Minibinder against the ABC transporter ATP-binding protein YxdL

Target, YxdL from Eisenbergiella tayi (possibly a single domain): MLLDGLSVIDNICLPQIIAGKDVFKMEVLANKLCSTFGISHIKDKYPAEISGGEKQRTSVARALINKPYIILADEPTGNLDSKSCRAVIDSFLQAKNELDATVFMVTHDSFAASFCDRVIVLKDGEVYSELTRNTSRIEFMDKLLDTLKKLGGDEIDNEQNHIKA

Starting binder, 80 residues: QELFILYWKGSSSEKSFLKILEKALEYIIKKFEDEDEVEIEAAYIRYTGGTVLVGSLRVRWRRSSDGRRSYELSVRLDRR

A model of the two together, with the target as the first chain:
Amino acid sequence: MLLDGLSVIDNICLPQIIAGKDVFKMEVLANKLCSTFGISHIKDKYPAEISGGEKQRTSVARALINKPYIILADEPTGNLDSKSCRAVIDSFLQAKNELDATVFMVTHDSFAASFCDRVIVLKDGEVYSELTRNTSRIEFMDKLLDTLKKLGGDEIDNEQNHIKA
Amino acid sequence: QELFILYWKGSSSEKSFLKILEKALEYIIKKFEDEDEVEIEAAYIRYTGGTVLVGSLRVRWRRSSDGRRSYELSVRLDRR
Repeated sequence: MLLDGLSVIDNICLPQIIAGKDVFKMEVLANKLCSTFGISHIKDKYPAEISGGEKQRTSVARALINKPYIILADEPTGNLDSKSCRAVIDSFLQAKNELDATVFMVTHDSFAASFCDRVIVLKDGEVYSELTRNTSRIEFMDKLLDTLKKLGGDEIDNEQNHIKA
Repeated sequence: QELFILYWKGSSSEKSFLKILEKALEYIIKKFEDEDEVEIEAAYIRYTGGTVLVGSLRVRWRRSSDGRRSYELSVRLDRR
């Protein structure tokens, strides 16, 4: 995946080097991506010298160097504690702004969802609810939690009805 | 320049990927609905059990003279 013969920052820049892009602009963006994903301290190291998590963040930064219009992040927070979850979300929020991109994130984590501009709640593959944030994050989180409570209550009511049948 | 999230319950990760792709395509189609020809690149980043799959999606469409759209979707995933 990463080329062992290239440093972290050279791995990140490789797609733009192949495209013949401006070296100075490429280095500026690559350094910003390193900062965004918390790998600035390893940018001059080689893949054999960094952790698996650092390799992962390097691969993400390389994927973003070409300034994609859309970023699709599938379960980026996983089973992280709340502090680590916040750090990942902040990284994608920062990347969104730096790249002028639109981010689509899929998650089970309502904490992660509270930082987003729009939340589409799915139940069994169908849209249950759509929420747009036009208030403070705290107020939006309250609305989101109320929506999820209704989703859980609707499931309980349906189960009770089937039991009576 | 928005952050969207699909919060889901009960589905497998494969269904999550298809849904995120569907929503991204809906967004692109609506955003550029007046264009006769569009080519957009998206970065796909999937976190699975301590690994990260990175890929790209290219969506291209063209409106023919009869008003119908033809679509091309190219997907490339980096393994490892």

The site centers on the target's strands. Binder strand 1 pairs with target V103 to T107 on one side and D117 to L122 on the other. Binder strand 2 follows target Y69 to D74, and binder helix 1 covers target L72, F104 and V106. All structures and binding outcomes here are computed predictions, with nothing measured in an assay.

The first mutant carries A24->I and A42->N, and the predicted consequence is greatly weakened binding. Originally, binder A24 in helix 1 rests on target F104, and binder A42 in strand 2 on target I70. The mutant cannot be placed reliably, so contacts offer no explanation, though crowding is plausible. The starting design remains the current lead.

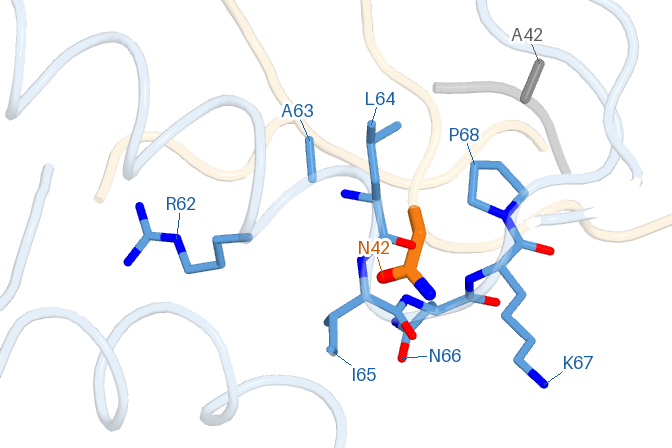
A42->N overlaid on the earlier pose near target R62 to P68, with the old side chain gray, the new one orange and target residues blue. Dashes in these pictures mark polar contacts in a single prediction; the discussion ignores those that don't recur across predictions.

For E2->L with A42->G, the predicted effect on binding is roughly null. In the binder's opening loop, leucine trades a salt bridge to target R118 and backbone pairing with V103 for contact with D117. Glycine only grazes target P68 and I70. Neither is kept.

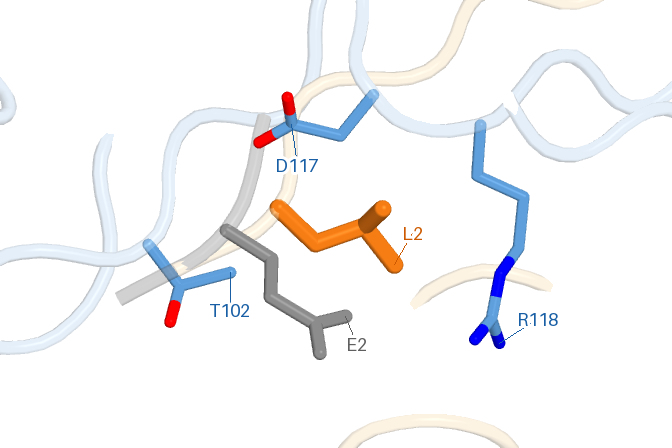
E2->L with target T102, D117 and R118.

Following Y44->L, predicted affinity increases over the current lead. The strand 2 tyrosine touches target L72 and hydrogen-bonds to D74, while leucine keeps only the nonpolar L72 contact, which may suit it better. Binder strand 1 also slips by one residue, with L3 replacing E2 opposite target V103, so the gain may not be local. This mutant becomes the current lead.

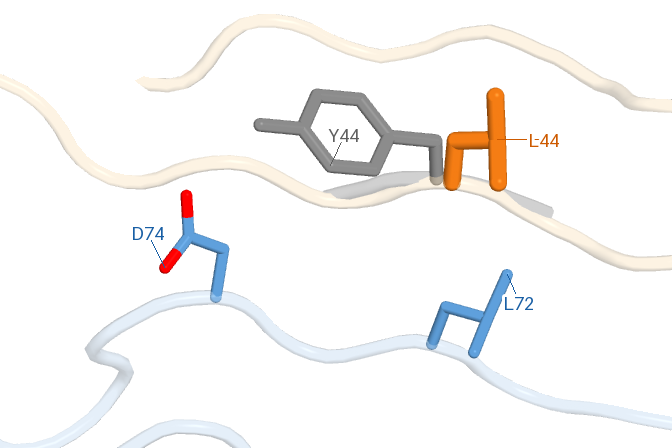
Y44->L with target L72 and D74.

For this binder, K19->M in helix 1 is predicted to hinder binding. Both side chains lie against target L122, so the direct contact does not explain the drop. Elsewhere, binder L6 leaves target D109, and binder S11 loses a hydrogen bond to the target D124 backbone. Lysine stays.

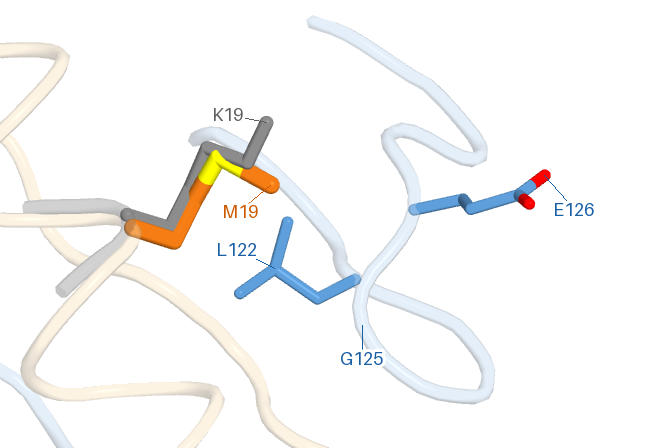
K19->M with target L122, G125 and E126.

Y7->M with G50->E yields a binder expected to grip about as firmly as the current lead. The strand 1 tyrosine hydrogen-bonds to target E75 and H108. Methionine, lacking the hydroxyl, settles against target H108 to S110, A113 and L148 as the strand returns to its starting alignment. Binder loop position 50 holds target Q56 through the backbone with either residue. Neither replacement is retained.

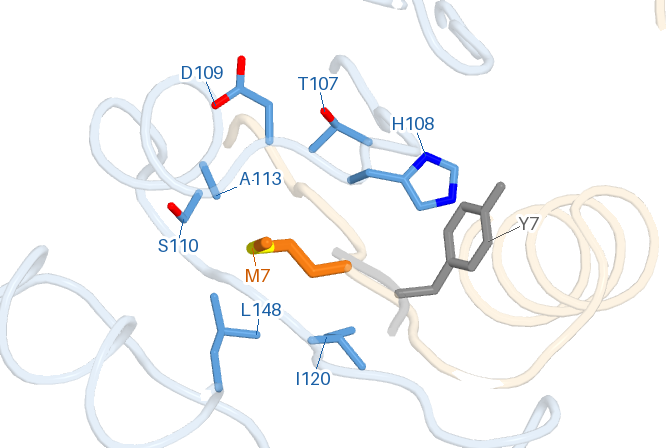
Y7->M with target H108, D109, S110, A113 and L148.

Binding-wise, the mutant with K23->V and Y27->N is severely impaired in the prediction. Both sit in helix 1. Valine still touches target I120 but cannot make lysine's salt bridge to E130. Asparagine merely brushes target R118, losing tyrosine's hydrogen bond to T102 and its packing against T102 and F104. The shorter side chains probably lack reach, though their effects cannot be separated. Both are dropped.

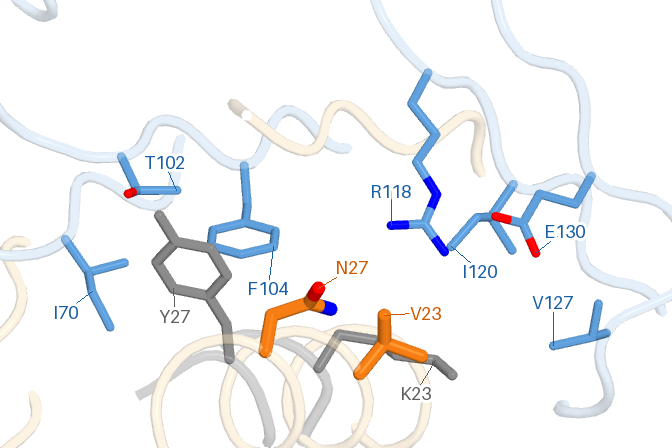
Y27->N and K23->V with target T102, F104, R118, I120 and E130.

The computed consequence of F4->Y is essentially preserved binding. In strand 1, phenylalanine lies against target M105 and C116, whereas tyrosine moves toward target L93, K96, V103 and D117 and loses backbone pairing with I120. The shift may be a way of accommodating the hydroxyl. The current lead stands.

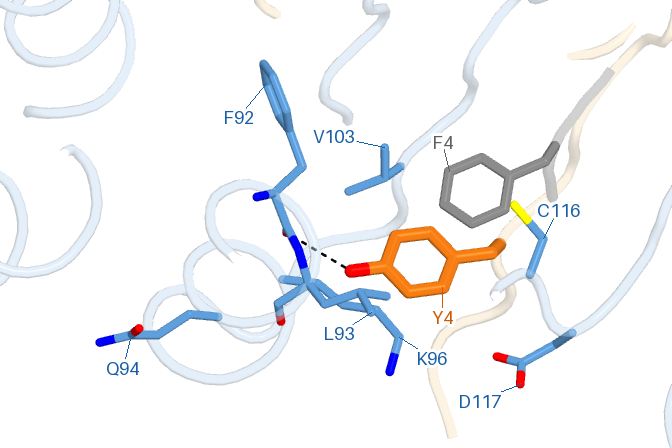
F4->Y, with the old binder overlaid on the new pose, near target L93, K96, V103, C116 and D117.

For I20->M with A42->G, the predicted effect on binding is favorable. From helix 1, isoleucine contacts target L72, F104 and V106, and the longer, flexible methionine adds A73, D74 and M105. Glycine gives up most of the contact with target I70, while binder K23 gains target F104 and binder A24 gains target L72. Fuller coverage of this largely nonpolar surface is a likely reason, but neither replacement is tested alone. Both enter the current lead.

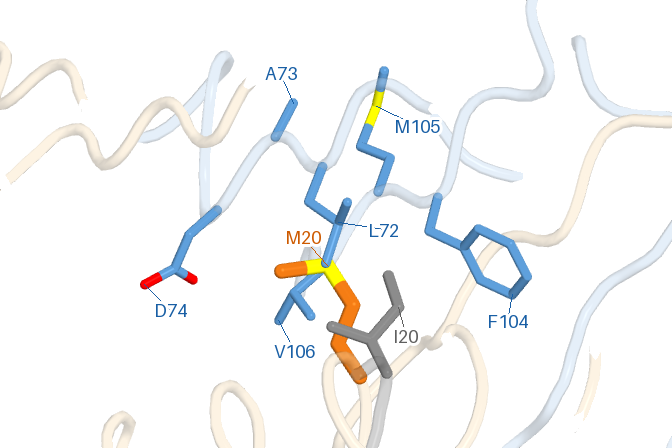
I20->M with target L72 to D74 and F104 to V106.

After Y7->F and F17->K, modelled affinity decreases sharply against the current lead. Binder Y7, here touching only target L122, gives way to a ring lying against target T107 to S110 and L148. In helix 1, lysine turns packing against target D74 into a salt bridge, yet binder M20 loses target A73, D74 and M105. Looser helix packing may outweigh the new charge pair, and either replacement could be responsible. Both are discarded.

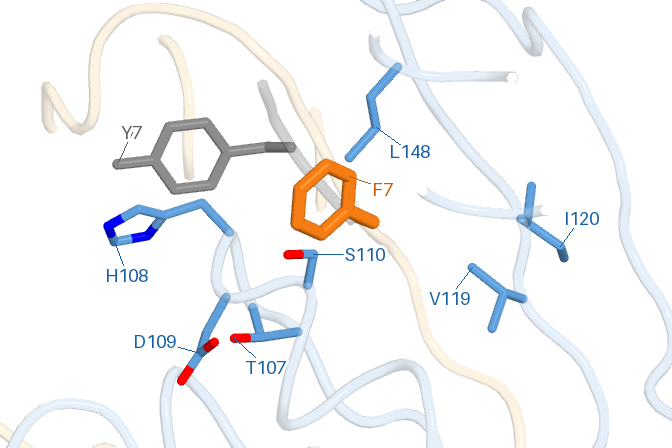
Y7->F with target T107 to S110, I120 and L148.

For this binder, Y7->T with W8->N is predicted to be about binding-neutral. Threonine exchanges contact with target L122 for H108 and backbone pairing with T107. In the following loop, asparagine keeps tryptophan's contact with target L151 but loses G152 and backbone pairing with L122. Large rings seem dispensable here. The current lead is unchanged.

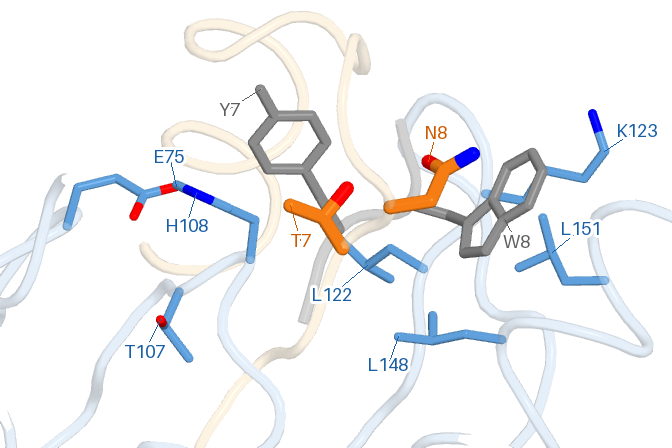
Y7->T and W8->N with target T107, H108, L122 and L151.

E2->K with R46->A yields a binder predicted to grip far less firmly than the current lead. Binder position 2 moves from target K96 to D117. In strand 2, alanine hardly reaches target D74, with which arginine forms a salt bridge. Binder helix 1 also sheds contacts with target L72, T102 and F104. The missing charge pair is a plausible cause, but the charge reversal may contribute. Neither is kept.

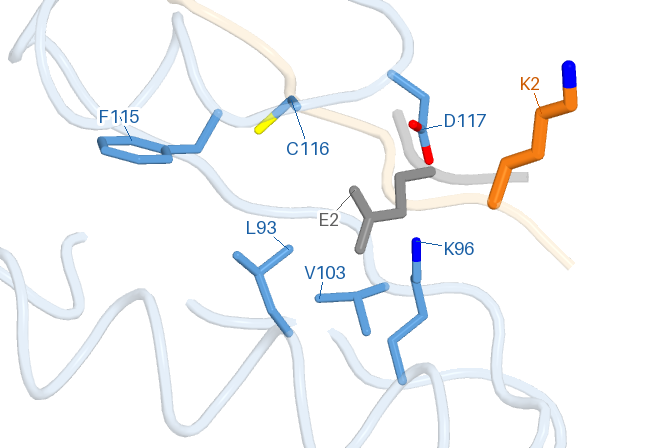
E2->K with target L93, K96, V103 and D117.

Binding-wise, the mutant with Q1->M and F4->A is predicted to be improved. The terminal glutamine hydrogen-bonds to target R118, whereas methionine nestles among target L93, V103, M105 and C116 and pairs its backbone with F115 and D117. Alanine keeps the backbone bonds to target R118 and I120 while giving up phenylalanine's contacts with M105, A112 and V119. The smaller residue may make room for methionine, although their shares are unresolved. Both join the current lead.

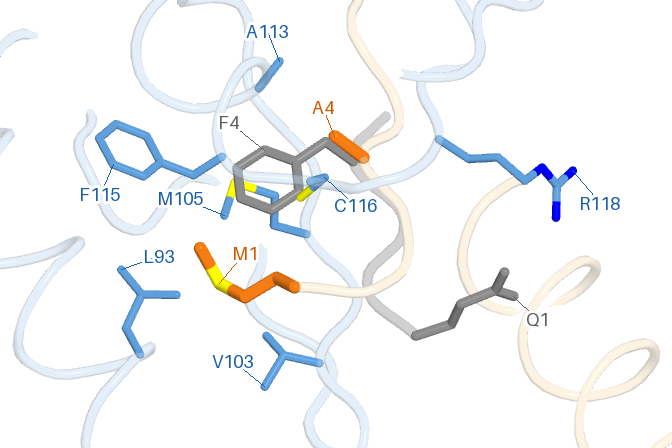
F4->A and Q1->M with target L93, V103, M105, A113 and C116.

The modelled consequence of S16->T with M20->F is roughly preserved binding. In helix 1, serine and threonine alike only skim target V106 and L122. Phenylalanine covers nearly the same target patch as methionine, gaining A73 and losing D74, which suggests that either large nonpolar residue fits. The current lead stays.

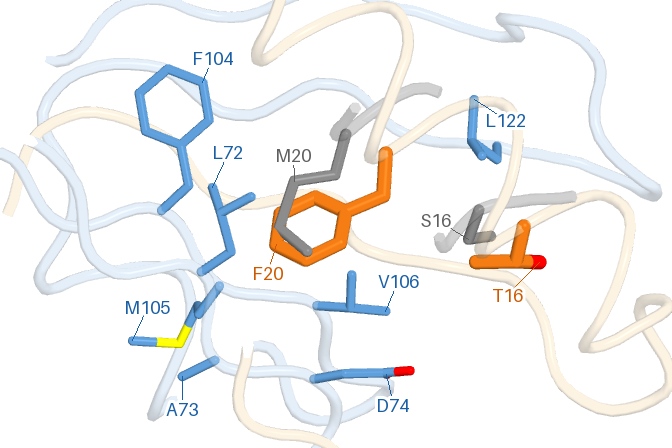
M20->F and S16->T with target L72 to D74, F104 to V106 and L122.

For K9->E with F17->Y, the computed effect on binding is close to null. The loop lysine scarcely meets target H108 and glutamate finds no lasting partner, so charge probably matters little there. Tyrosine rests on target D74 as phenylalanine does. Neither is carried forward.

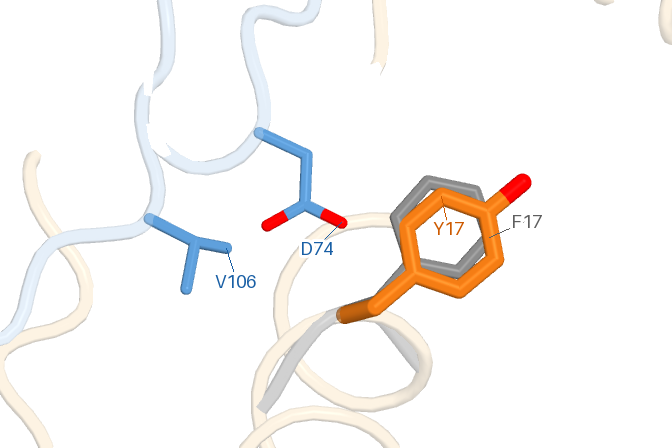
F17->Y with target D74 and V106.

Following I5->M and I40->A, predicted affinity is maintained near that of the current lead. In strand 1, methionine reproduces isoleucine's contacts with target V106, I120 and L122 and its backbone pairing with M105 and T107. In strand 2, alanine loses the contact with target Y69, apparently at little cost. Neither is adopted.

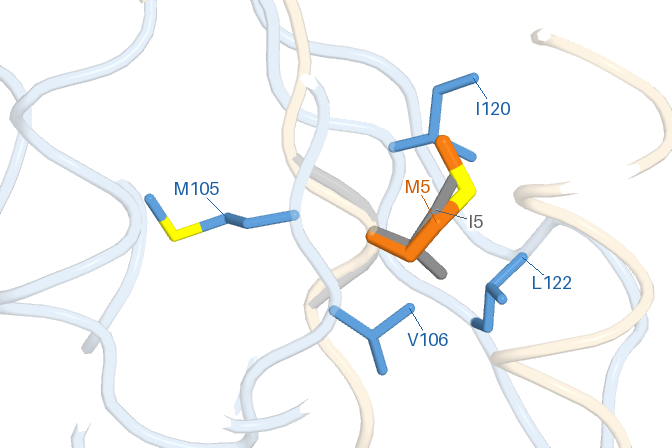
I5->M with target M105, V106, I120 and L122.

The best design overall carries Q1->M, F4->A, I20->M, A42->G and Y44->L. It is predicted to bind far better than the start, with a confidently modelled interface.

Final binder: MELAILYWKGSSSEKSFLKMLEKALEYIIKKFEDEDEVEIEGALIRYTGGTVLVGSLRVRWRRSSDGRRSYELSVRLDRR

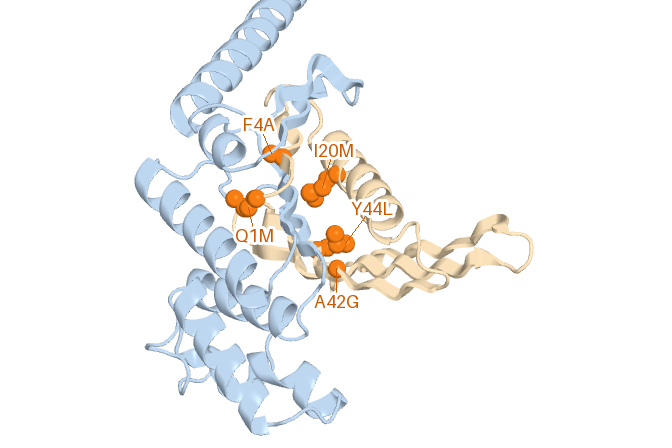
The final complex, with the target pale blue, the binder pale orange and side chains that differ from the start as orange spheres.

The predictions favor a binder that pairs its strands with the target's and covers the nonpolar surface around target L72, F104 and V106. At the binder's N-terminus, they favor M1 in the pocket by target L93 together with a small A4. Binder position 5 accepts isoleucine or methionine, and positions 7 to 9 tolerate several replacements. In binder helix 1, they favor methionine or phenylalanine at 20 (both tested with G42), an aromatic ring at 17 and lysine at 19. In binder strand 2, they prefer leucine to tyrosine at 44, and the best design retains R46 against target D74.

The predictions disfavor methionine at binder position 19. The largest predicted losses come from pairs whose members are not tested alone: enlarging binder A24 and A42, shortening K23 and Y27, combining Y7->F with F17->K, and combining E2->K with R46->A.